# Side-chain replacements in a minibinder for a MurR/RpiR family regulator

The target is a MurR/RpiR family transcriptional regulator from Paraburkholderia, or possibly one domain of it.

Target sequence: MNASTTCPETVEALLDEVSREYPALSARLKLIARHVERYREQLAHWDIRQFAGLCGVQPSAIVRFAQYFGFSGFAEMRALFRQRWSDRSANPNHEAEENLMSAVATSVLDHNIVELRNLRQMLDRASLERMVDMFEEAKVVWIVGTREAFPVAAYLEQGLRRVGVQAYLLGGFENLHANHTNAIRKGDSIFALTLGADTQETLGIVKYGVKHGAKLAVLSSNPMSLLMRSADASLTFRDATDCSLRAVATAISLAQVIYVALDRRIAEGGGYTRSTHCTLPSALVSKSAND

Starting minibinder, 93 residues: MSEEVRALMREFLKVVEGDFSAEDIEDLIDLIADDEDGDDFERRFLEIVAEDEASNSSDEISDDSADRFEELLFNFIFGDDDDSDRRRRRRRR

The site is mostly helical and rich in positive charge. Target R28, K30, R34, R147, K207, K211 and R229 meet acidic groups of the starting binder, while target L203, V206, L226 and L227 form a nonpolar patch against its fourth helix. All structures here are predicted, and every outcome is computed from their interfaces rather than measured. Each round modifies the running best, initially the starting design.

## Round 1: D19Y and I61W

Two binder loop residues become aromatic: D19, which forms a salt bridge with target R34, and I61, whose backbone hydrogen-bonds to target R28. The pair is predicted to diminish binding sharply, and the starting design stays. No reliable complex emerges, so lost charge pairing and excess bulk are only possible causes.

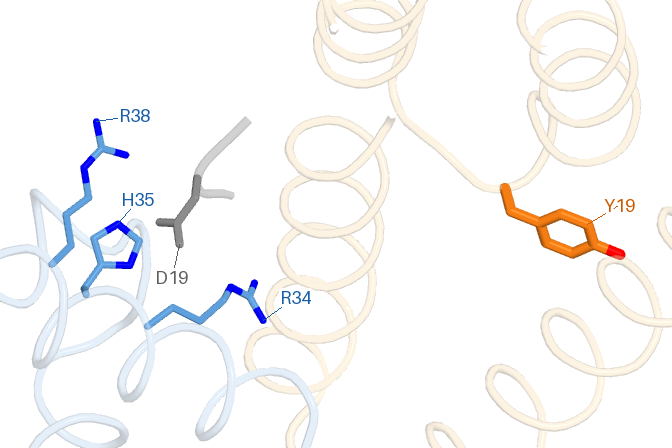
D19Y overlaid on the earlier pose near target R34, H35 and R38, with the old side chain gray, the new one orange and target residues blue. Only one of the repeated predictions is pictured each time, with dashes for its possible hydrogen bonds; only those that persist from model to model count as bonds in the text.

## Round 2: E17F, D63L and F78Y

Binder E17 touches target L226, D63 pairs with target R28 and R64, and F78 lies against the nonpolar patch. The modelled interaction gets much weaker, and the replacements are dropped. The binder cannot be placed with confidence. Removing a carboxylate or bringing a hydroxyl into nonpolar surroundings could each be costly.

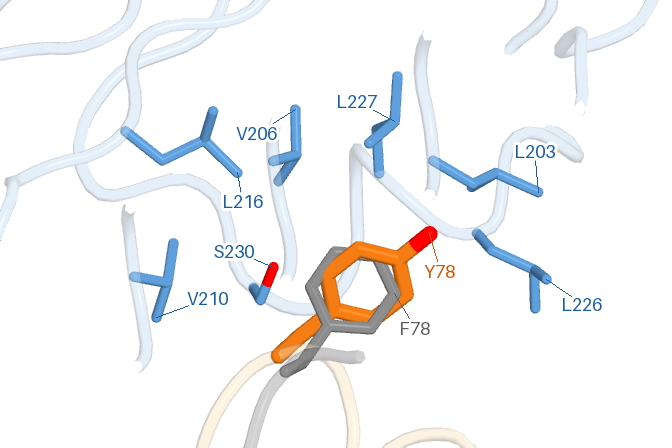
F78Y among target L203, V206, V210, L216, L226, L227 and S230.

## Round 3: V5T, E17A and F20M

Binder V5, in the first helix, has no lasting target contact. In the following loop, E17 touches target L226 and F20 rests against target A197 and D198. The set is expected to enhance affinity and becomes the running best.

T5 remains out of contact, A17 grazes target R34, and M20 skims target A197 through Q200. Binder E71 takes over from E70 in pairing with target R229, and binder D37 loses its bridge to target K207. A less bulky loop may settle more easily, but the contacts offer no clear explanation.

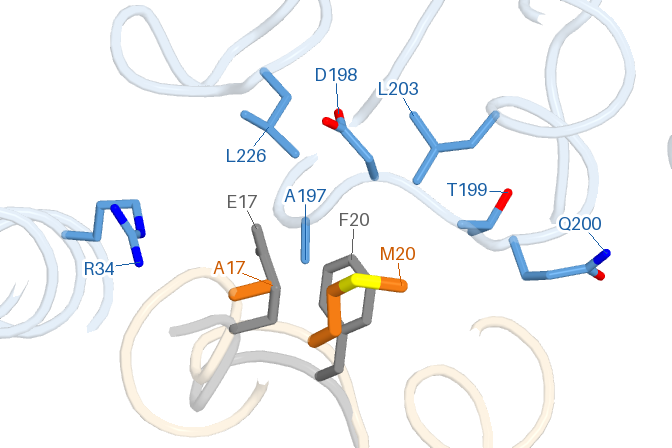
F20M and E17A with target R34, A197 through Q200, L203 and L226.

## Round 4: G18H, D19W and A66V

Binder G18 lightly contacts target L31, R34 and H35, D19 pairs with target R34, and A66 grazes target A27. These replacements are expected to reduce affinity and are not kept.

The binder shifts, with W19 against target M224 and S225 and neither H18 nor V66 in steady contact. Bonds to target R28 and R34 disappear, suggesting that the larger side chains do not fit the previous arrangement.

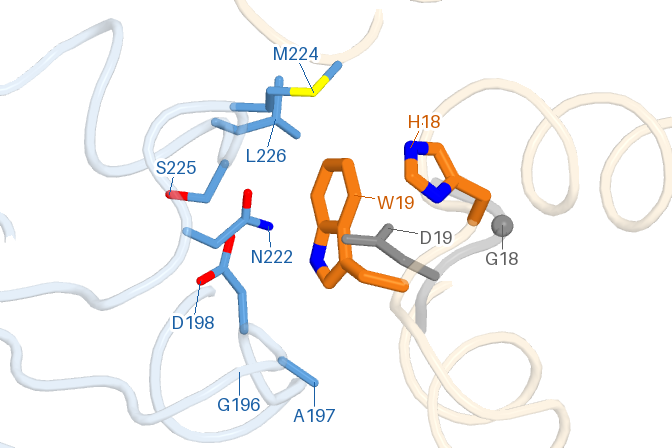
D19W and G18H with target G196 through D198, N222 and M224 through L226.

## Round 5: V16D and I77E

Acids replace binder V16, whose backbone bonds to target R34, and I77, which leans on target L203. Predicted binding falls steeply, leaving the running best unchanged. There is no dependable pose to inspect, but a carboxylate beside leucine would plausibly shed water without gaining a partner.

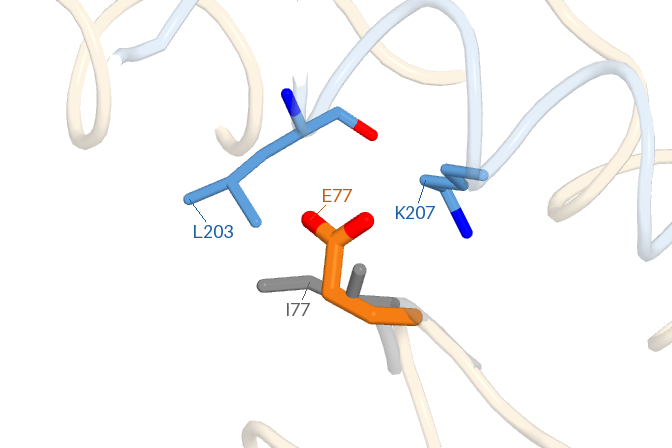
I77E overlaid on the earlier pose beside target L203 and K207.

## Round 6: F76Q and D81Y

Binder F76 lies against target K207 and bonds to it through the backbone, while D81 just reaches target K211. The modelled interaction gets weaker, and both replacements are discarded.

Q76 keeps the hydrogen bond but loses the packing, and Y81 finds no steady partner. Although binder M20 and D24 gain contacts, losing the ring against the lysine's hydrocarbon stem may outweigh them.

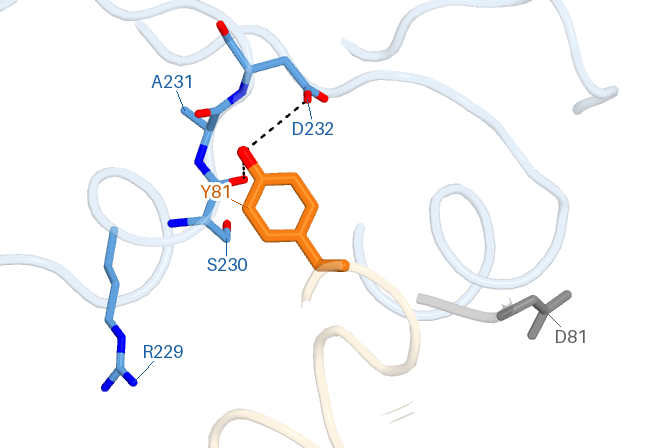
D81Y near target R229 through D232, with the old binder overlaid on the new pose.

## Round 7: V16E, E36D and F76L

Binder V16 bonds to target R34, E36 pairs with target K211, and F76 contacts target K207. The combination is expected to reduce affinity greatly and is set aside. No trustworthy pose results. As in round 5, an acid at position 16 is a suspect, though a shorter acid at 36 or the missing ring could also matter.

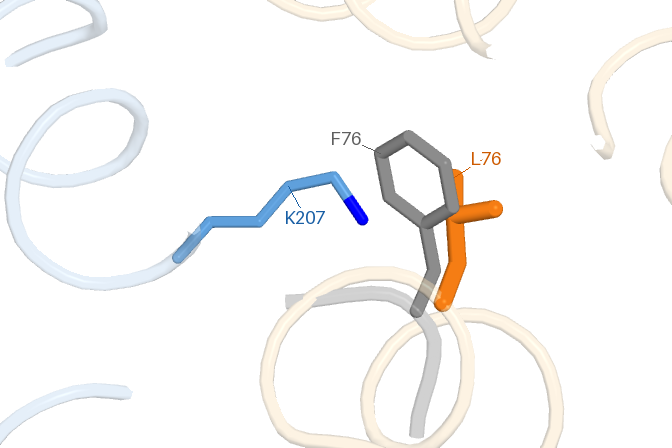
F76L beside target K207.

## Round 8: V15M and D27K

Binder V15 makes a backbone hydrogen bond to target R34, and D27, in the second helix, touches target Q200. The pair is predicted to boost binding and is carried forward.

M15 keeps the bond and adds contact with target R28. K27 still meets target Q200, while binder D24 gains contact with target T199 and a hydrogen bond to the Q200 backbone. Methionine's reach and a better-seated second helix may both contribute.

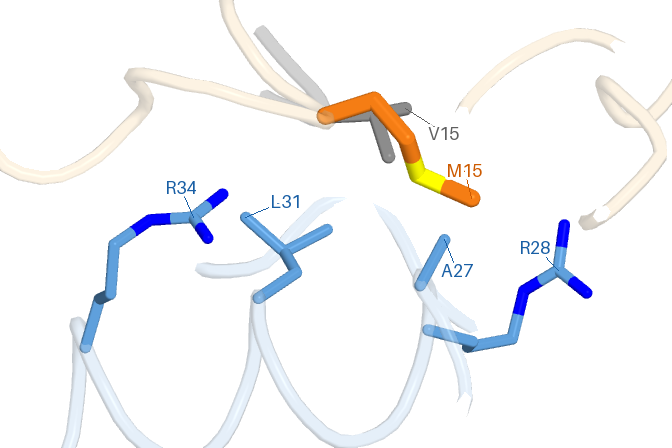
V15M with target A27, R28, L31 and R34.

## Round 9: M15V and L31F

Binder M15, which contacts target R28 and R34, reverts to valine, and binder L31, loosely touching target Q200 and G204, becomes aromatic. Predicted affinity is essentially unchanged, so the running best stands.

V15 touches target R28 but lacks the R34 bond, while F31 lies across target Q200, G204 and K207. Binder D37 regains its salt bridge, but D24 loses its new contacts. Gains and losses appear to cancel.

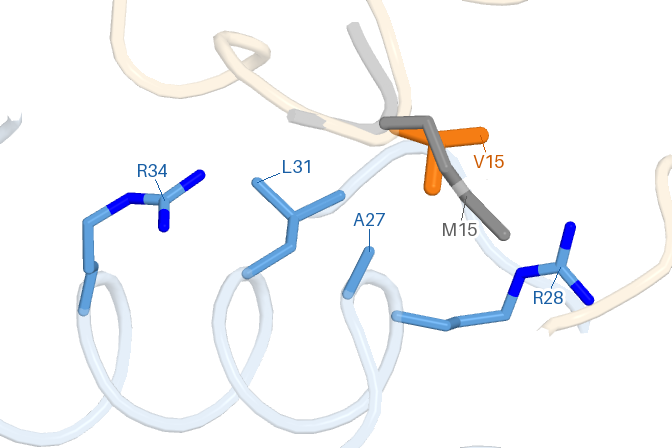
M15V with target A27, R28, L31 and R34.

## Round 10: D24H, R89K and R92Y

Binder D24 pairs with target R147, touches T199 and bonds to the Q200 backbone. Binder R89 and R92, in the fifth helix, have no persistent partners. The modelled interaction gets far weaker, and the set is dropped. Without a credible pose the cause is uncertain, but loss of the well-connected aspartate is the likeliest.

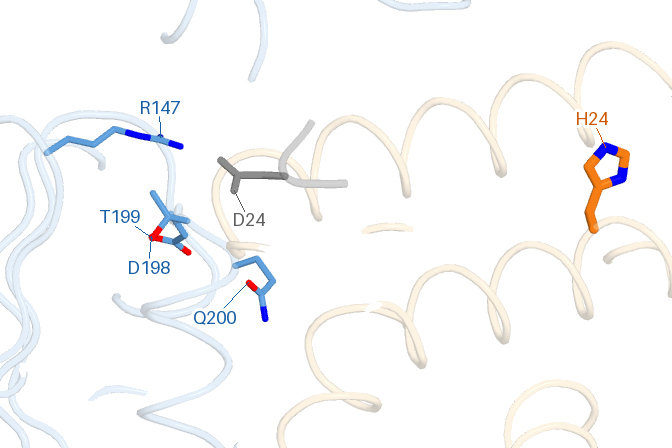
D24H overlaid on the earlier pose near target R147, D198, T199 and Q200.

## Round 11: A17D and D63L

Binder A17 grazes target R34, while D63 touches target A27 and engages both the backbone and the charge of R28. The pair is predicted to diminish binding severely and is not retained.

D17 brushes target A197 and D198, L63 loses steady contact, and binder D24 lets go of target T199 and Q200. Leucine cannot reproduce aspartate's polar bonds, and an acid near target D198 may add repulsion.

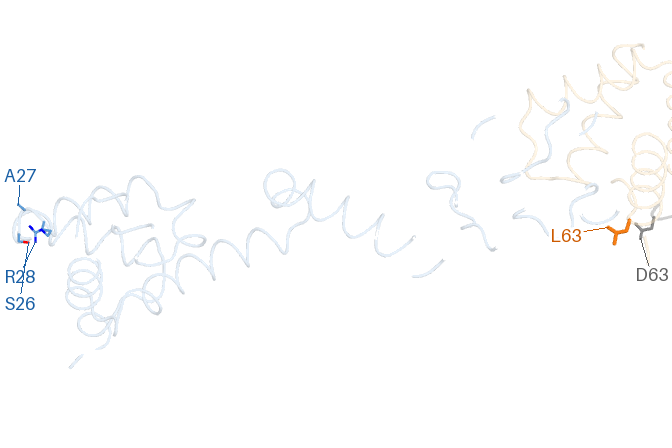
D63L with target S26, A27 and R28.

## Round 12: L31M and L46A

Binder L31 only skims target Q200 and G204, and L46, in the third helix, makes no steady target contact. The modelled interaction gets stronger, making this the running best.

M31 settles against target G204, and binder D24 adds packing with target Q200. Flexible methionine may suit the surface left open by glycine, although A46, still out of contact, could act through the binder's fold.

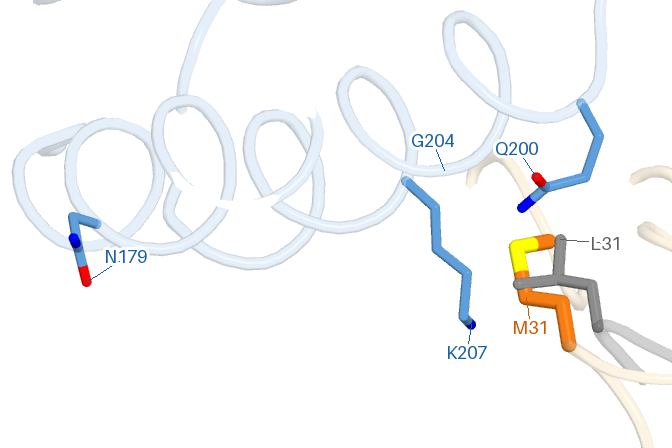
L31M with target N179, Q200, G204 and K207.

## Round 13: F74L and R90Y

Binder F74 rests on target R229 and S230, which binder R90 touches only lightly. Expected affinity stays about level, and neither replacement is adopted.

L74 retains contact with target R229, Y90 reaches target P23, and binder F78 adds target L216. The ring at 74 seems dispensable, unless the new contacts mask its loss.

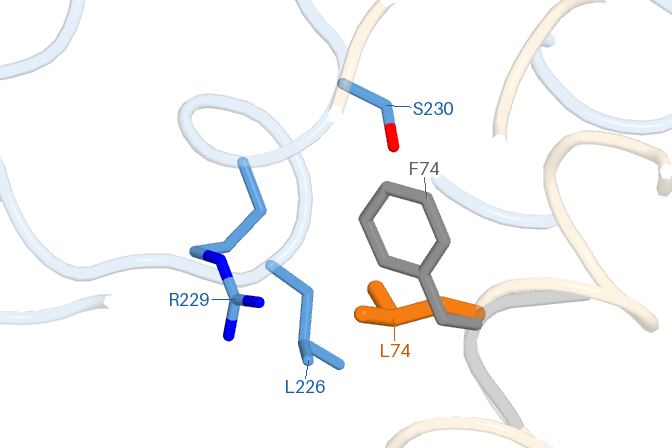
F74L with target L226, R229 and S230.

## Round 14: F74I and R86A

Binder F74 contacts target R229 and S230. Binder R86 touches target V210, bonds to the S230 backbone and pairs with D232. Predicted binding hardly moves, and the running best remains.

I74 meets target L226, A86 has no stable contact, and binder F78 again adds target L216. Position 74 appears to accept several nonpolar shapes. The contacts do not explain why losing the arginine costs so little.

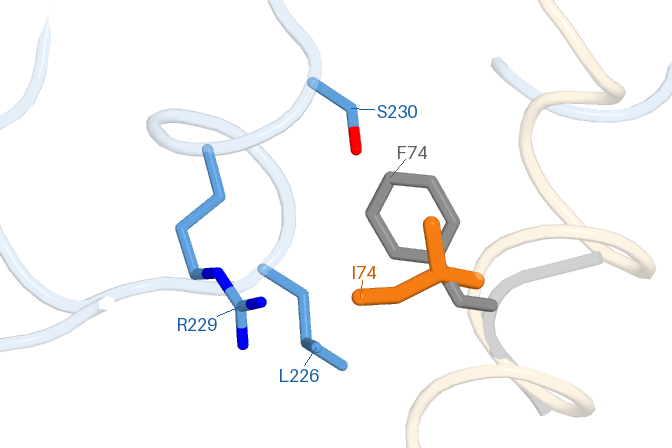
F74I with target L226, R229 and S230.

## Round 15: M15D and L28Y

Binder M15 lies along target R28 and bonds to R34, while binder L28 grazes target Q200. The replacements are expected to reduce affinity markedly and are discarded.

D15 forms a salt bridge with target R28 but gives up the packing and the R34 bond. Y28 meets target L203 as binder M20 loses it, and binder K27 approaches the like-charged target R147. New charge pairing apparently cannot offset this rearrangement.

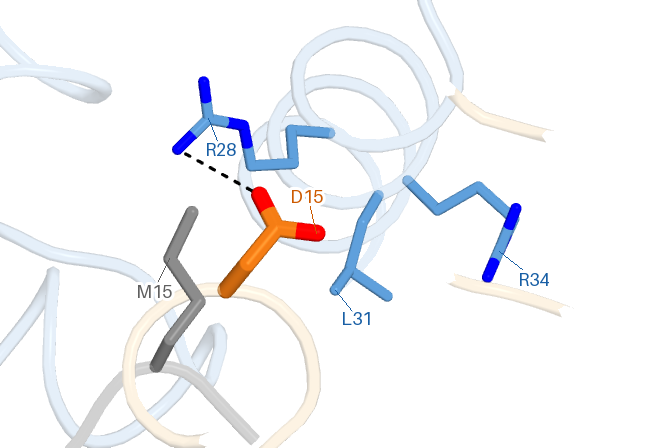
M15D with target R28, L31 and R34.

## Round 16: D63S, F78V and R90V

Binder D63 engages target S26 and R28, F78 covers target V206, L226, L227 and S230, and R90 skims target R229 and S230. The set is predicted to diminish binding and is not kept.

S63 only brushes target S26 and A27, V78 touches target V210 and S230, and V90 is disengaged. The lost R28 bonds and poorer coverage of the nonpolar patch are plausible causes, even though binder L73 now reaches target L226.

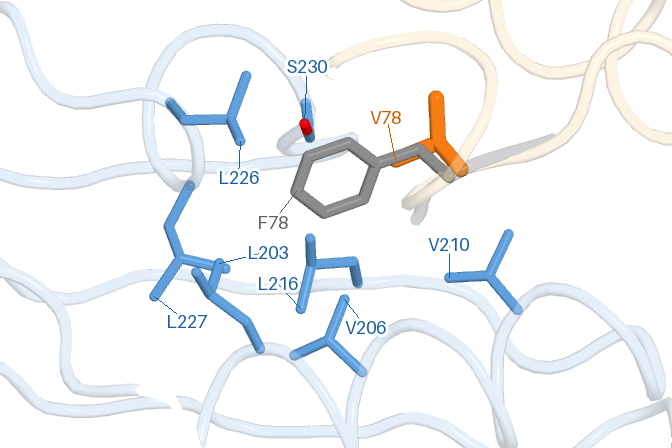
F78V among target L203, V206, V210, L216, L226, L227 and S230.

## Round 17: L28N and R89Y

Binder L28 lightly contacts target Q200, and R89 grazes target A214, K215 and D232. The modelled interaction gets much weaker, so the running best holds.

N28 lies against target Q200 and Y89 has no steady partner. The pose moves, binder D19, M20 and D24 lose contacts, and binder K27 nears target R147. Together with round 15, this suggests that L28 helps position the second helix, though it is never replaced alone.

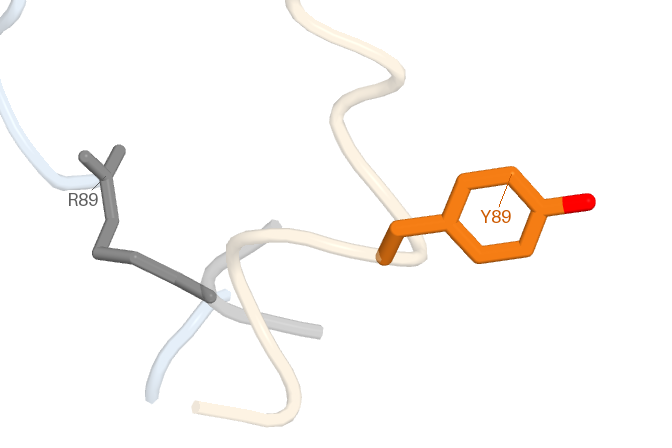
R89Y with the old binder overlaid on the new pose and no target residue near enough to draw.

## The resulting design

The overall best is the round 12 design, carrying V5T, V15M, E17A, F20M, D27K, L31M and L46A. Its interface is confidently modelled, and it is predicted to bind far better than the start.

Final sequence: MSEETRALMREFLKMVAGDMSAEDIEKLIDMIADDEDGDDFERRFAEIVAEDEASNSSDEISDDSADRFEELLFNFIFGDDDDSDRRRRRRRR

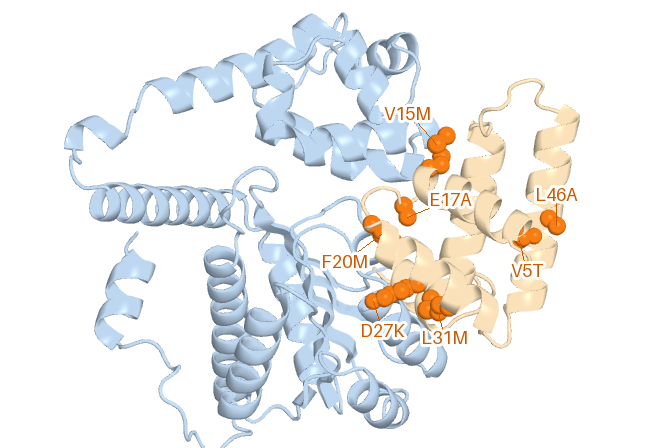
The whole final complex, with the target pale blue, the binder pale orange and side chains that differ from the start as orange spheres.

## What this target wants

The predictions favor acids with well-placed partners. Binder D24 and D63 each combine a salt bridge, to target R147 and R28 respectively, with a hydrogen bond to the target backbone. They also favor nonpolar side chains on the fourth helix: F76 against target K207, I77 against target L203 and F78 across the nonpolar patch. Methionine suits binder positions 15, 20 and 31, while position 74 tolerates phenylalanine, leucine or isoleucine.

Since replacements always come in groups, these assignments are inferences. With that limit, the predictions argue against acids at binder positions 15, 16 and 77 despite the site's positive charge, against aromatic rings at 19, and against giving up D24, L28, D63, F76 or F78.